# Mutating a minibinder against a SpoU-type methyltransferase

How can a small helical protein cover a surface where exposed hydrocarbon lies beside charged and hydrogen-bonding groups? Burying the former pays only if the latter keep their water or find partners. That was the problem posed by this SpoU-type tRNA/rRNA methyltransferase domain protein from Candidatus Uhrbacteria.

Target sequence: MIVIAHNIRSLHNVGAIFRSCDAFGVERLYLTGFTGTPPRLEIAKTALGSEDRVVWEKPTNVFEAIGAVRRDGYTVVALENGVGARAIGSIGGKVALILGNEVDGIESSVLSSCDETVEIPMPGQKRSLNVSVATGIALFVLSQKTP

Starting binder: DKKKFKKKIKKLEKVLKEMKEKSGGDEQKSDLLSDLIKKLSKAYKSFPEEPDDKSREEKLFKFFIEFIAEHDDDETDDLFVDLIIAVREVFRDN

Every structure and every effect on binding described here was computed, and none was measured. The 94-residue binder met the target through its third and fourth helices. Each mutant was made from the current lead, initially the starting design, and its mutations were kept only if it took the lead.

## Asparagine in place of His71, isoleucine in place of Val81, tyrosine in place of Arg88

His71 had no lasting partner. Val81 touched the target's Ser132 and Val133, and Arg88 its Phe24 and Phe140. The mutant ranked about level with the start. Tyr88 kept both rings and reached Ser143, but Ile81 lost Ser132 and the binder's Asp78 lost its hydrogen bond to the target's His12, so gains and losses may have cancelled.

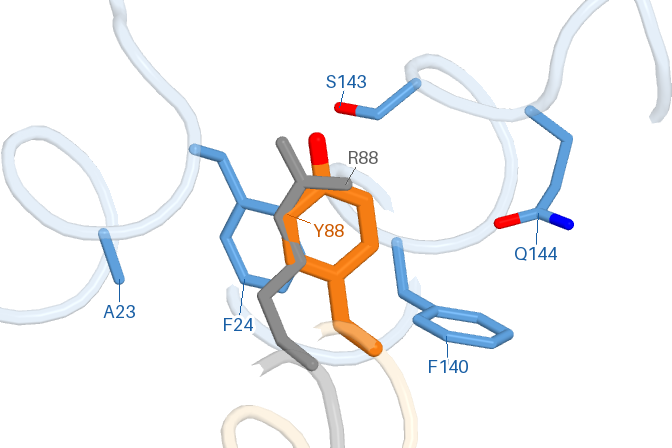
Tyrosine (orange) in place of Arg88 (gray), with target residues including Phe24 and Phe140 in blue. The close-ups each come from a single predicted structure, whose polar contacts are dashed; the text follows the consensus of the predictions, so the two can differ.

## Glutamate in place of Phe61, threonine in place of Ile65, proline in place of Arg88

Phe61 covered the target's Ile137, Phe140 and Val141, Ile65 shared Ile137, and Arg88 lay against both phenylalanines. Computed binding went down sharply, leaving no reliable placement. Polar groups on a greasy patch and a helix-breaking proline were both plausible causes.

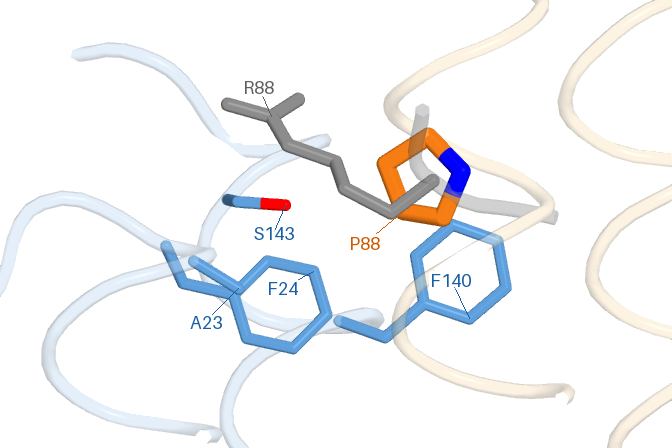
Proline in place of Arg88, near the target's Phe24 and Phe140.

## Aspartate in place of Glu66, lysine in place of Ile68, proline in place of Asp77

Glu66 grazed the target's Pro123, and Ile68 its Leu129 and Val133, while Asp77 hydrogen-bonded to Asn130 and touched Val133. The combination was predicted to be very damaging, and the binding mode became uncertain. Proline cannot supply that hydrogen bond and may have distorted the fourth helix.

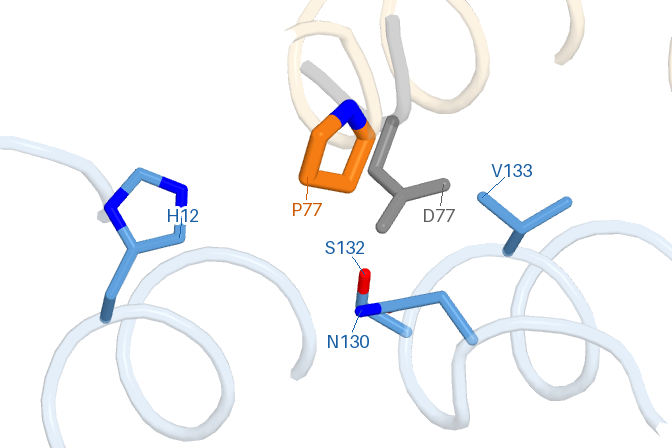
Proline in place of Asp77, near the target's Asn130 and Val133.

## Glutamate in place of Asp82, alanine in place of Ile84, serine in place of Val87

Asp82 formed a salt bridge with the target's Arg19. Ile84 touched its Phe24 and Gly136, and Val87 its Phe140. These mutations were predicted to be tolerated. Glu82 preserved the bridge, Ala84 kept only Gly136, and Ser87 merely brushed Phe140, which the binder's Phe61 also lost. The contacts did not explain why thinner packing cost so little.

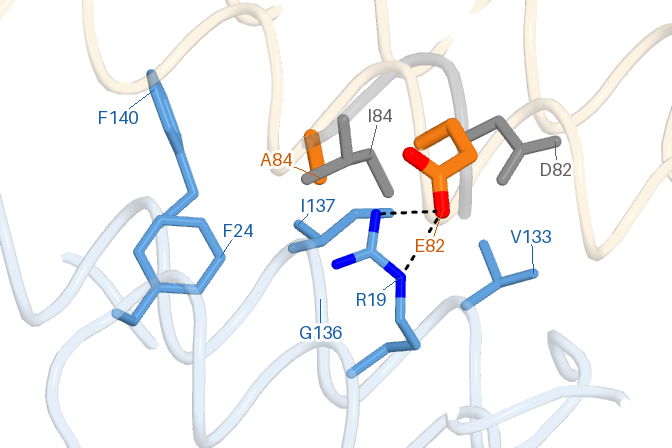
Alanine in place of Ile84 and glutamate in place of Asp82, with the target's Gly136 and Arg19.

## Aspartate in place of Glu66, leucine in place of Val81, alanine in place of Ile84

Glu66 skirted the target's Pro123, Val81 sat on Ser132 and Val133, and Ile84 on Phe24 and Gly136. Predicted affinity fell steeply, and no dependable complex emerged. Since Ala84 had been tolerated in other company, suspicion fell on Leu81 or Asp66.

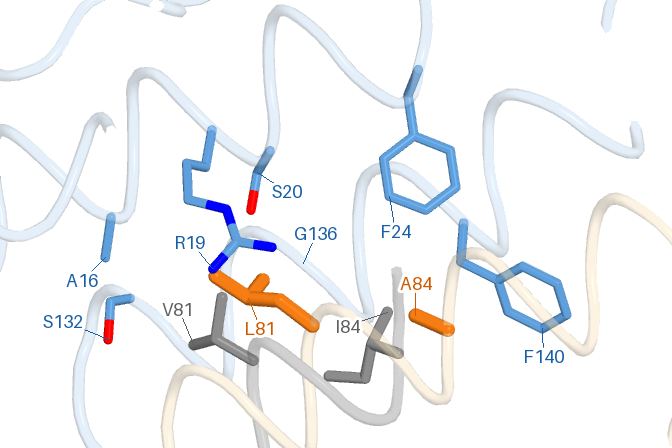
Leucine in place of Val81 and alanine in place of Ile84, near the target's Ser132 and Gly136.

## Leucine in place of Phe61, tyrosine in place of Ile84

Phe61 spanned the target's Ile137, Phe140 and Val141, and Ile84 bridged Phe24 and Gly136. This mutant ranked worse. Leu61 lost Ile137, while Tyr84 exchanged Phe24 for Ile137. A large ring may have fitted poorly over Gly136, where the target's backbone lay close.

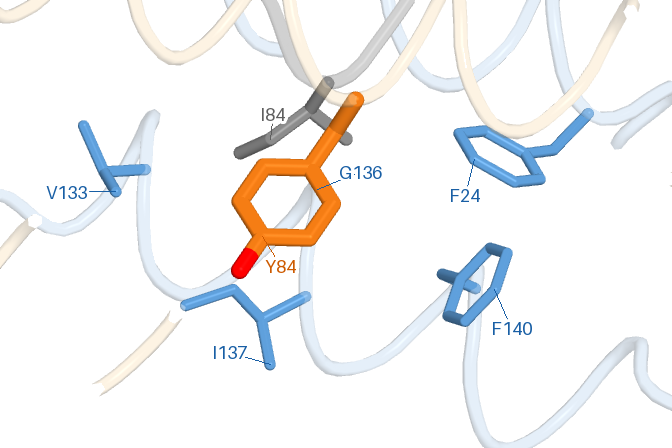
Tyrosine in place of Ile84, near the target's Gly136 and Ile137.

## Alanine in place of Asp72, tyrosine in place of Arg88

Asp72, in a loop, brushed the target's Ser128 and Leu129, and Arg88 touched Phe24 and Phe140. Computed binding went up, and this mutant became the current lead. Ala72 made a backbone hydrogen bond to the target's Arg127, and Tyr88 kept both phenylalanines. Shedding a loop charge and putting a ring among rings could each have helped, though Tyr88 had brought no net gain with its earlier companions.

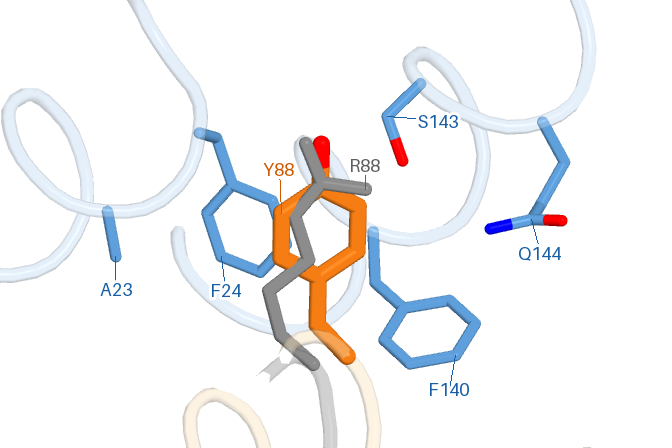
Tyrosine in place of Arg88, beside the target's Phe24 and Phe140.

## Aspartate in place of Ile65, leucine in place of Ala72, threonine in place of Val81

Ile65 rested on the target's Ile137, Ala72 bonded to Arg127, and Val81 met Ser132 and Val133. The mutant ranked far worse and could not be placed with confidence. Burying a carboxylate against Ile137 was probably costly, though the other mutations may have contributed.

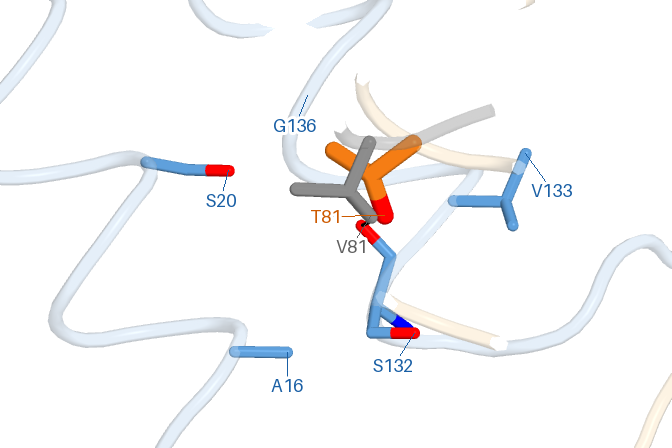
Threonine in place of Val81, near the target's Ser132 and Val133.

## Tyrosine in place of Phe61, phenylalanine in place of Ile65, tyrosine in place of Val87

The original side chains shared the patch formed by the target's Ile137, Phe140 and Val141. Predicted affinity fell a long way. All three new rings reached Phe140, but Tyr61 lost Ile137 and the binder's Ile84 lost the contact it had with Phe140 in the lead, which suggested crowding.

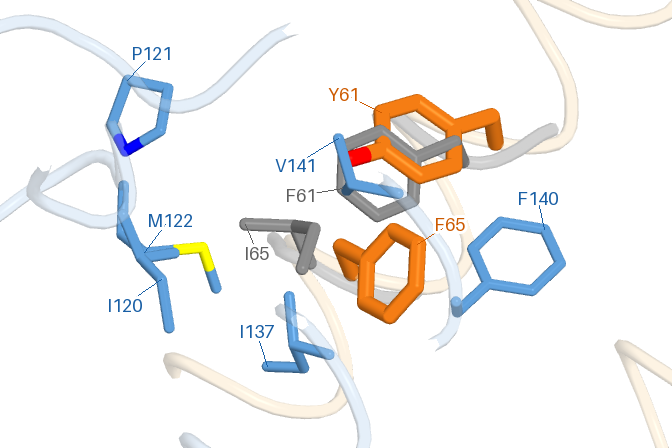
Phenylalanine in place of Ile65 and tyrosine in place of Phe61, near the target's Ile137 and Phe140.

## Valine in place of Phe61, tryptophan in place of Ala69, glutamate in place of Val87

Phe61 and Val87 both touched the target's Phe140, with Phe61 also covering Ile137 and Val141. Ala69 touched Met122. Computed binding went down. Trp69 spread across the target's loop from Ile120 to Leu129 and hydrogen-bonded to the Pro121 backbone. Those contacts apparently did not compensate for Val61 keeping only Phe140, or for Glu87 bringing a charge against that ring.

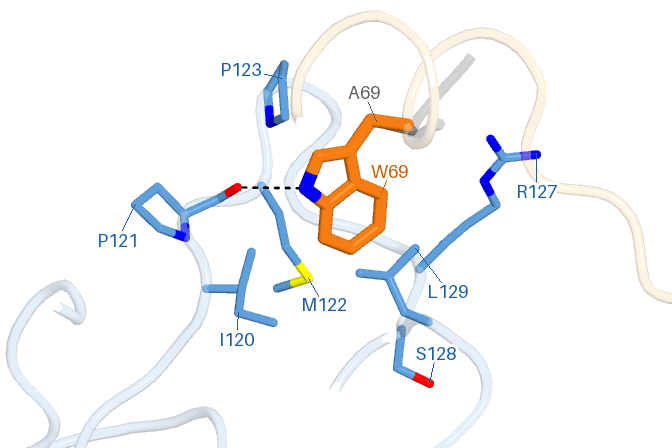
Tryptophan in place of Ala69, along the target's loop around Pro121 and Met122.

## Threonine in place of Ile65, glutamine in place of Ile84, glutamine in place of Tyr88

Ile65 touched the target's Ile137, Ile84 its Phe24, Gly136, Ile137 and Phe140, and Tyr88 both phenylalanines. The set was predicted to be severely damaging. Thr65 kept Ile137 and Gln84 bonded to the Val133 backbone, but both glutamines and the binder's Val87 lost Phe140. One hydrogen bond seemed poor payment for that nonpolar cover.

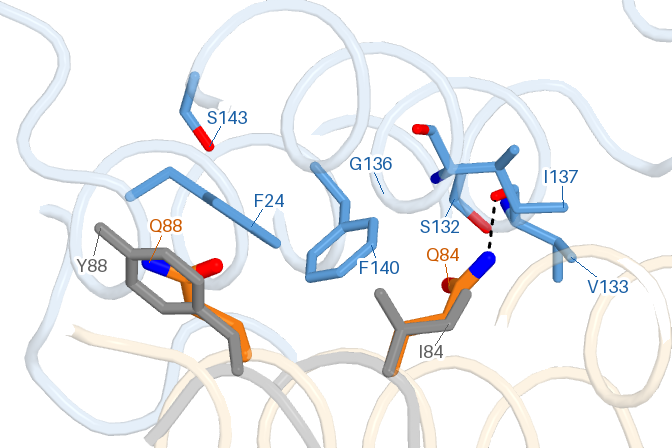
Glutamines in place of Ile84 and Tyr88, near the target's Phe24, Val133 and Phe140.

## Tryptophan in place of Ala72, leucine in place of Asp77, leucine in place of Val87

Ala72 bonded to the target's Arg127, Asp77 to Asn130, and Val87 touched Phe140. This mutant ranked much worse. Leu87 kept Phe140, but Trp72 and Leu77 both pressed on Asn130 without either hydrogen bond. The binder's Ala69, Phe80 and Val81 also lost contacts, as though the added bulk had shifted the helices.

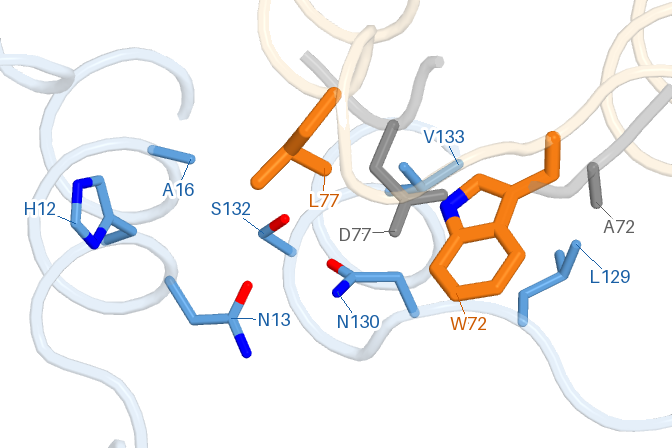
Leucine in place of Asp77 and tryptophan in place of Ala72, around the target's Asn130.

## Glutamate in place of Ala72, leucine in place of Ile84, lysine in place of Arg92

Ala72 held the target's Arg127, Ile84 lay over Gly136 among Phe24, Ile137 and Phe140, and Arg92 had no steady partner. Predicted affinity hardly moved. Glu72 lost Arg127 but bonded to the Asn130 backbone, and Leu84 kept everything except Phe24, both apparently even trades.

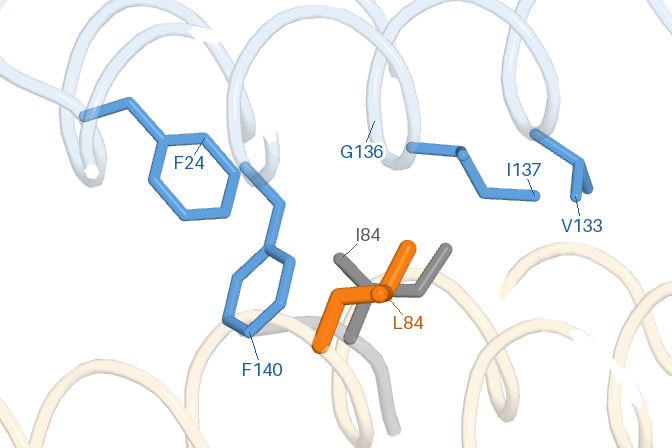
Leucine in place of Ile84, near the target's Gly136, Ile137 and Phe140.

## Leucine in place of Val81, glutamine in place of Ile84

Val81 sat on the target's Ser132 and Val133, beside Ile84 on the hydrophobic patch around Gly136. Computed binding went down heavily. Leu81 moved to the target's Ala16, and Gln84 again bonded to the Val133 backbone while losing Phe24, Ile137 and Phe140. Each mutation had appeared in an earlier steep decline, so either could have been responsible.

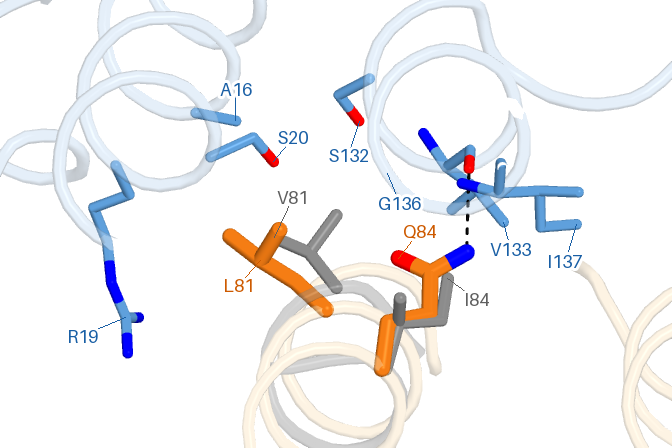
Glutamine in place of Ile84 and leucine in place of Val81, near the target's Ala16, Val133 and Gly136.

## Valine in place of Ala69, leucine in place of Asp78, leucine in place of Ile84

Ala69 touched the target's Met122, Asp78 only grazed His12, and Ile84 covered the patch around Gly136. The combination was predicted to be advantageous and became the current lead. Val69 kept Met122, Leu78 settled against His12 and Thr46, and the binder's Asp77 switched its hydrogen bond from the target's Asn130 to His12. Leu84 behaved as it had in the neutral mutant, so replacing an underused charge at 78 was a plausible, unproven source of the gain.

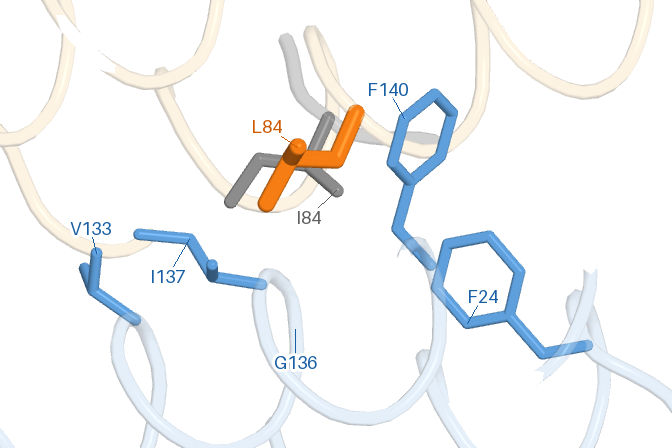
Leucine in place of Ile84, over the target's Gly136, Ile137 and Phe140.

## Serine in place of Asp1, arginine in place of Lys54, asparagine in place of Phe61

Asp1 and Lys54 had no lasting partners, and Phe61 now touched the target's Phe140 and Gln144. Computed binding stayed about the same. Arg54 brushed the target's C-terminus, and the binder's Asp77 lost a hydrogen bond to the target's Ser132. Asn61 kept Phe140 and hydrogen-bonded to Gln144, perhaps making up for the missing ring.

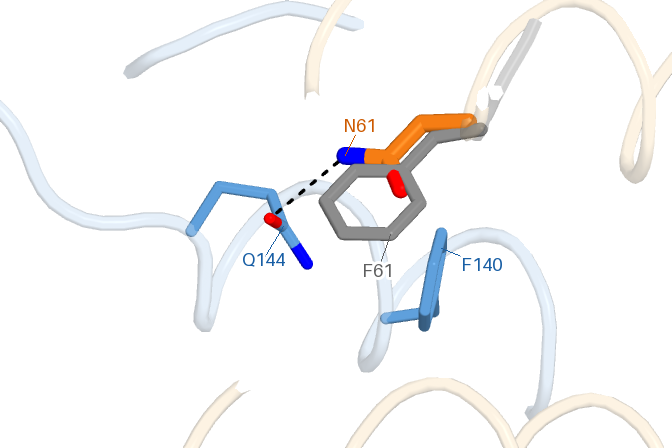
Asparagine in place of Phe61, with the target's Phe140 and Gln144.

## Asparagine in place of Phe61, tryptophan in place of Ala72, leucine in place of Tyr88

Phe61 met the target's Phe140 and Gln144, Ala72 lightly touched Arg127, Leu129 and Val133, and Tyr88 spanned Phe24 and Phe140. Predicted affinity fell markedly. Trp72 gained loop contacts, including a backbone hydrogen bond to the target's Lys126, but Leu88 lost Phe140 and Asn61 lost Gln144. With Asn61 tolerated before, Trp72 and Leu88 were the likelier causes.

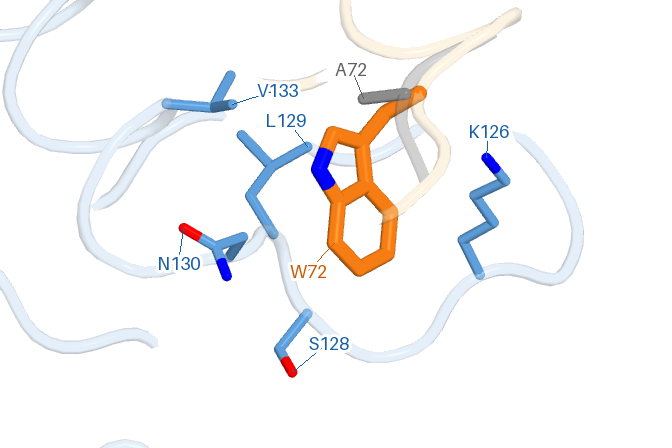
Tryptophan in place of Ala72, near the target's Lys126, Leu129 and Asn130.

## Alanine in place of Ile9, arginine in place of Lys54

Neither Ile9, in the first helix, nor Lys54 had a steady contact with the target. The mutant ranked alongside the current lead. Ala9 stayed clear and Arg54 only skimmed the target's Gln144, as might be expected so far from the centre of the interface.

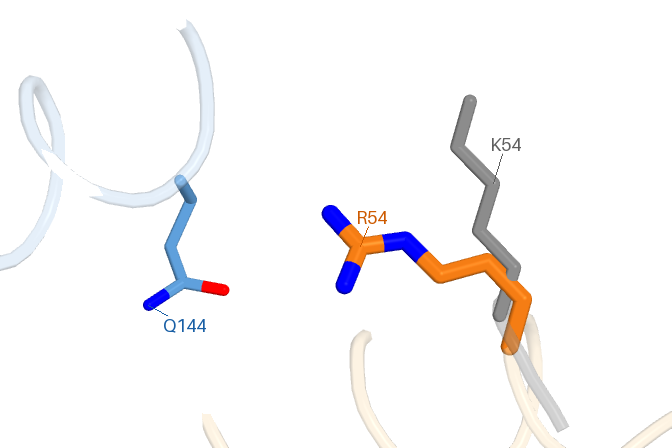
Arginine in place of Lys54, near the target's Gln144.

## The final design

The best design carried Val69, Ala72, Leu78, Leu84 and Tyr88. It ranked far better than the start, with a confidently predicted interface.

Final binder: DKKKFKKKIKKLEKVLKEMKEKSGGDEQKSDLLSDLIKKLSKAYKSFPEEPDDKSREEKLFKFFIEFIVEHADDETDLLFVDLLIAVYEVFRDN

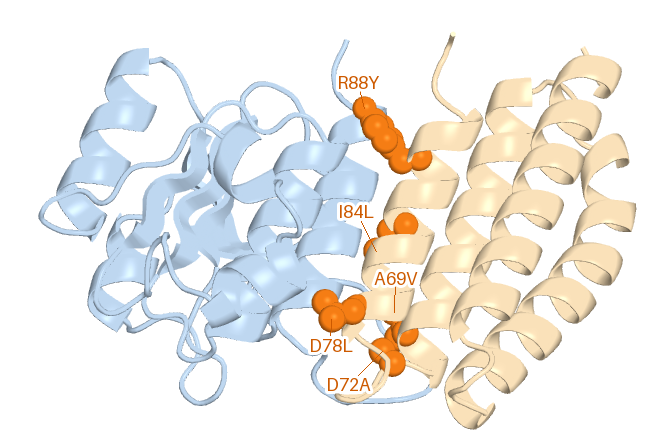
The final complex, with the target pale blue, the binder pale orange and the mutated side chains as orange spheres.

## What this target wants

The predictions favored nonpolar cover over the target's Phe24, Gly136, Ile137 and Phe140, supplied by the binder's Phe61, Ile65, Leu84, Ile85, Val87 and Tyr88. Position 84 suited an aliphatic side chain, 81 a β-branched hydrophobe, and 88 one able to span both phenylalanines. Asparagine at 61 and serine at 87 could be tolerated.

Around that patch, the predictions favored an acid at binder position 82 for the target's Arg19, Asp77 bonding to His12 and Ser132, Leu78 against His12 and Thr46, and Val69 against Met122. Ala72 sat by the target's loop, where the binder's Glu70 made a backbone hydrogen bond to Arg127.

Mutations came in groups, so individual blame remained an inference. The predictions argued against helical prolines, polar residues at 65, glutamine at 84, leucine at 81, bulky hydrophobes at 72 and several enlarged rings around the target's Phe140.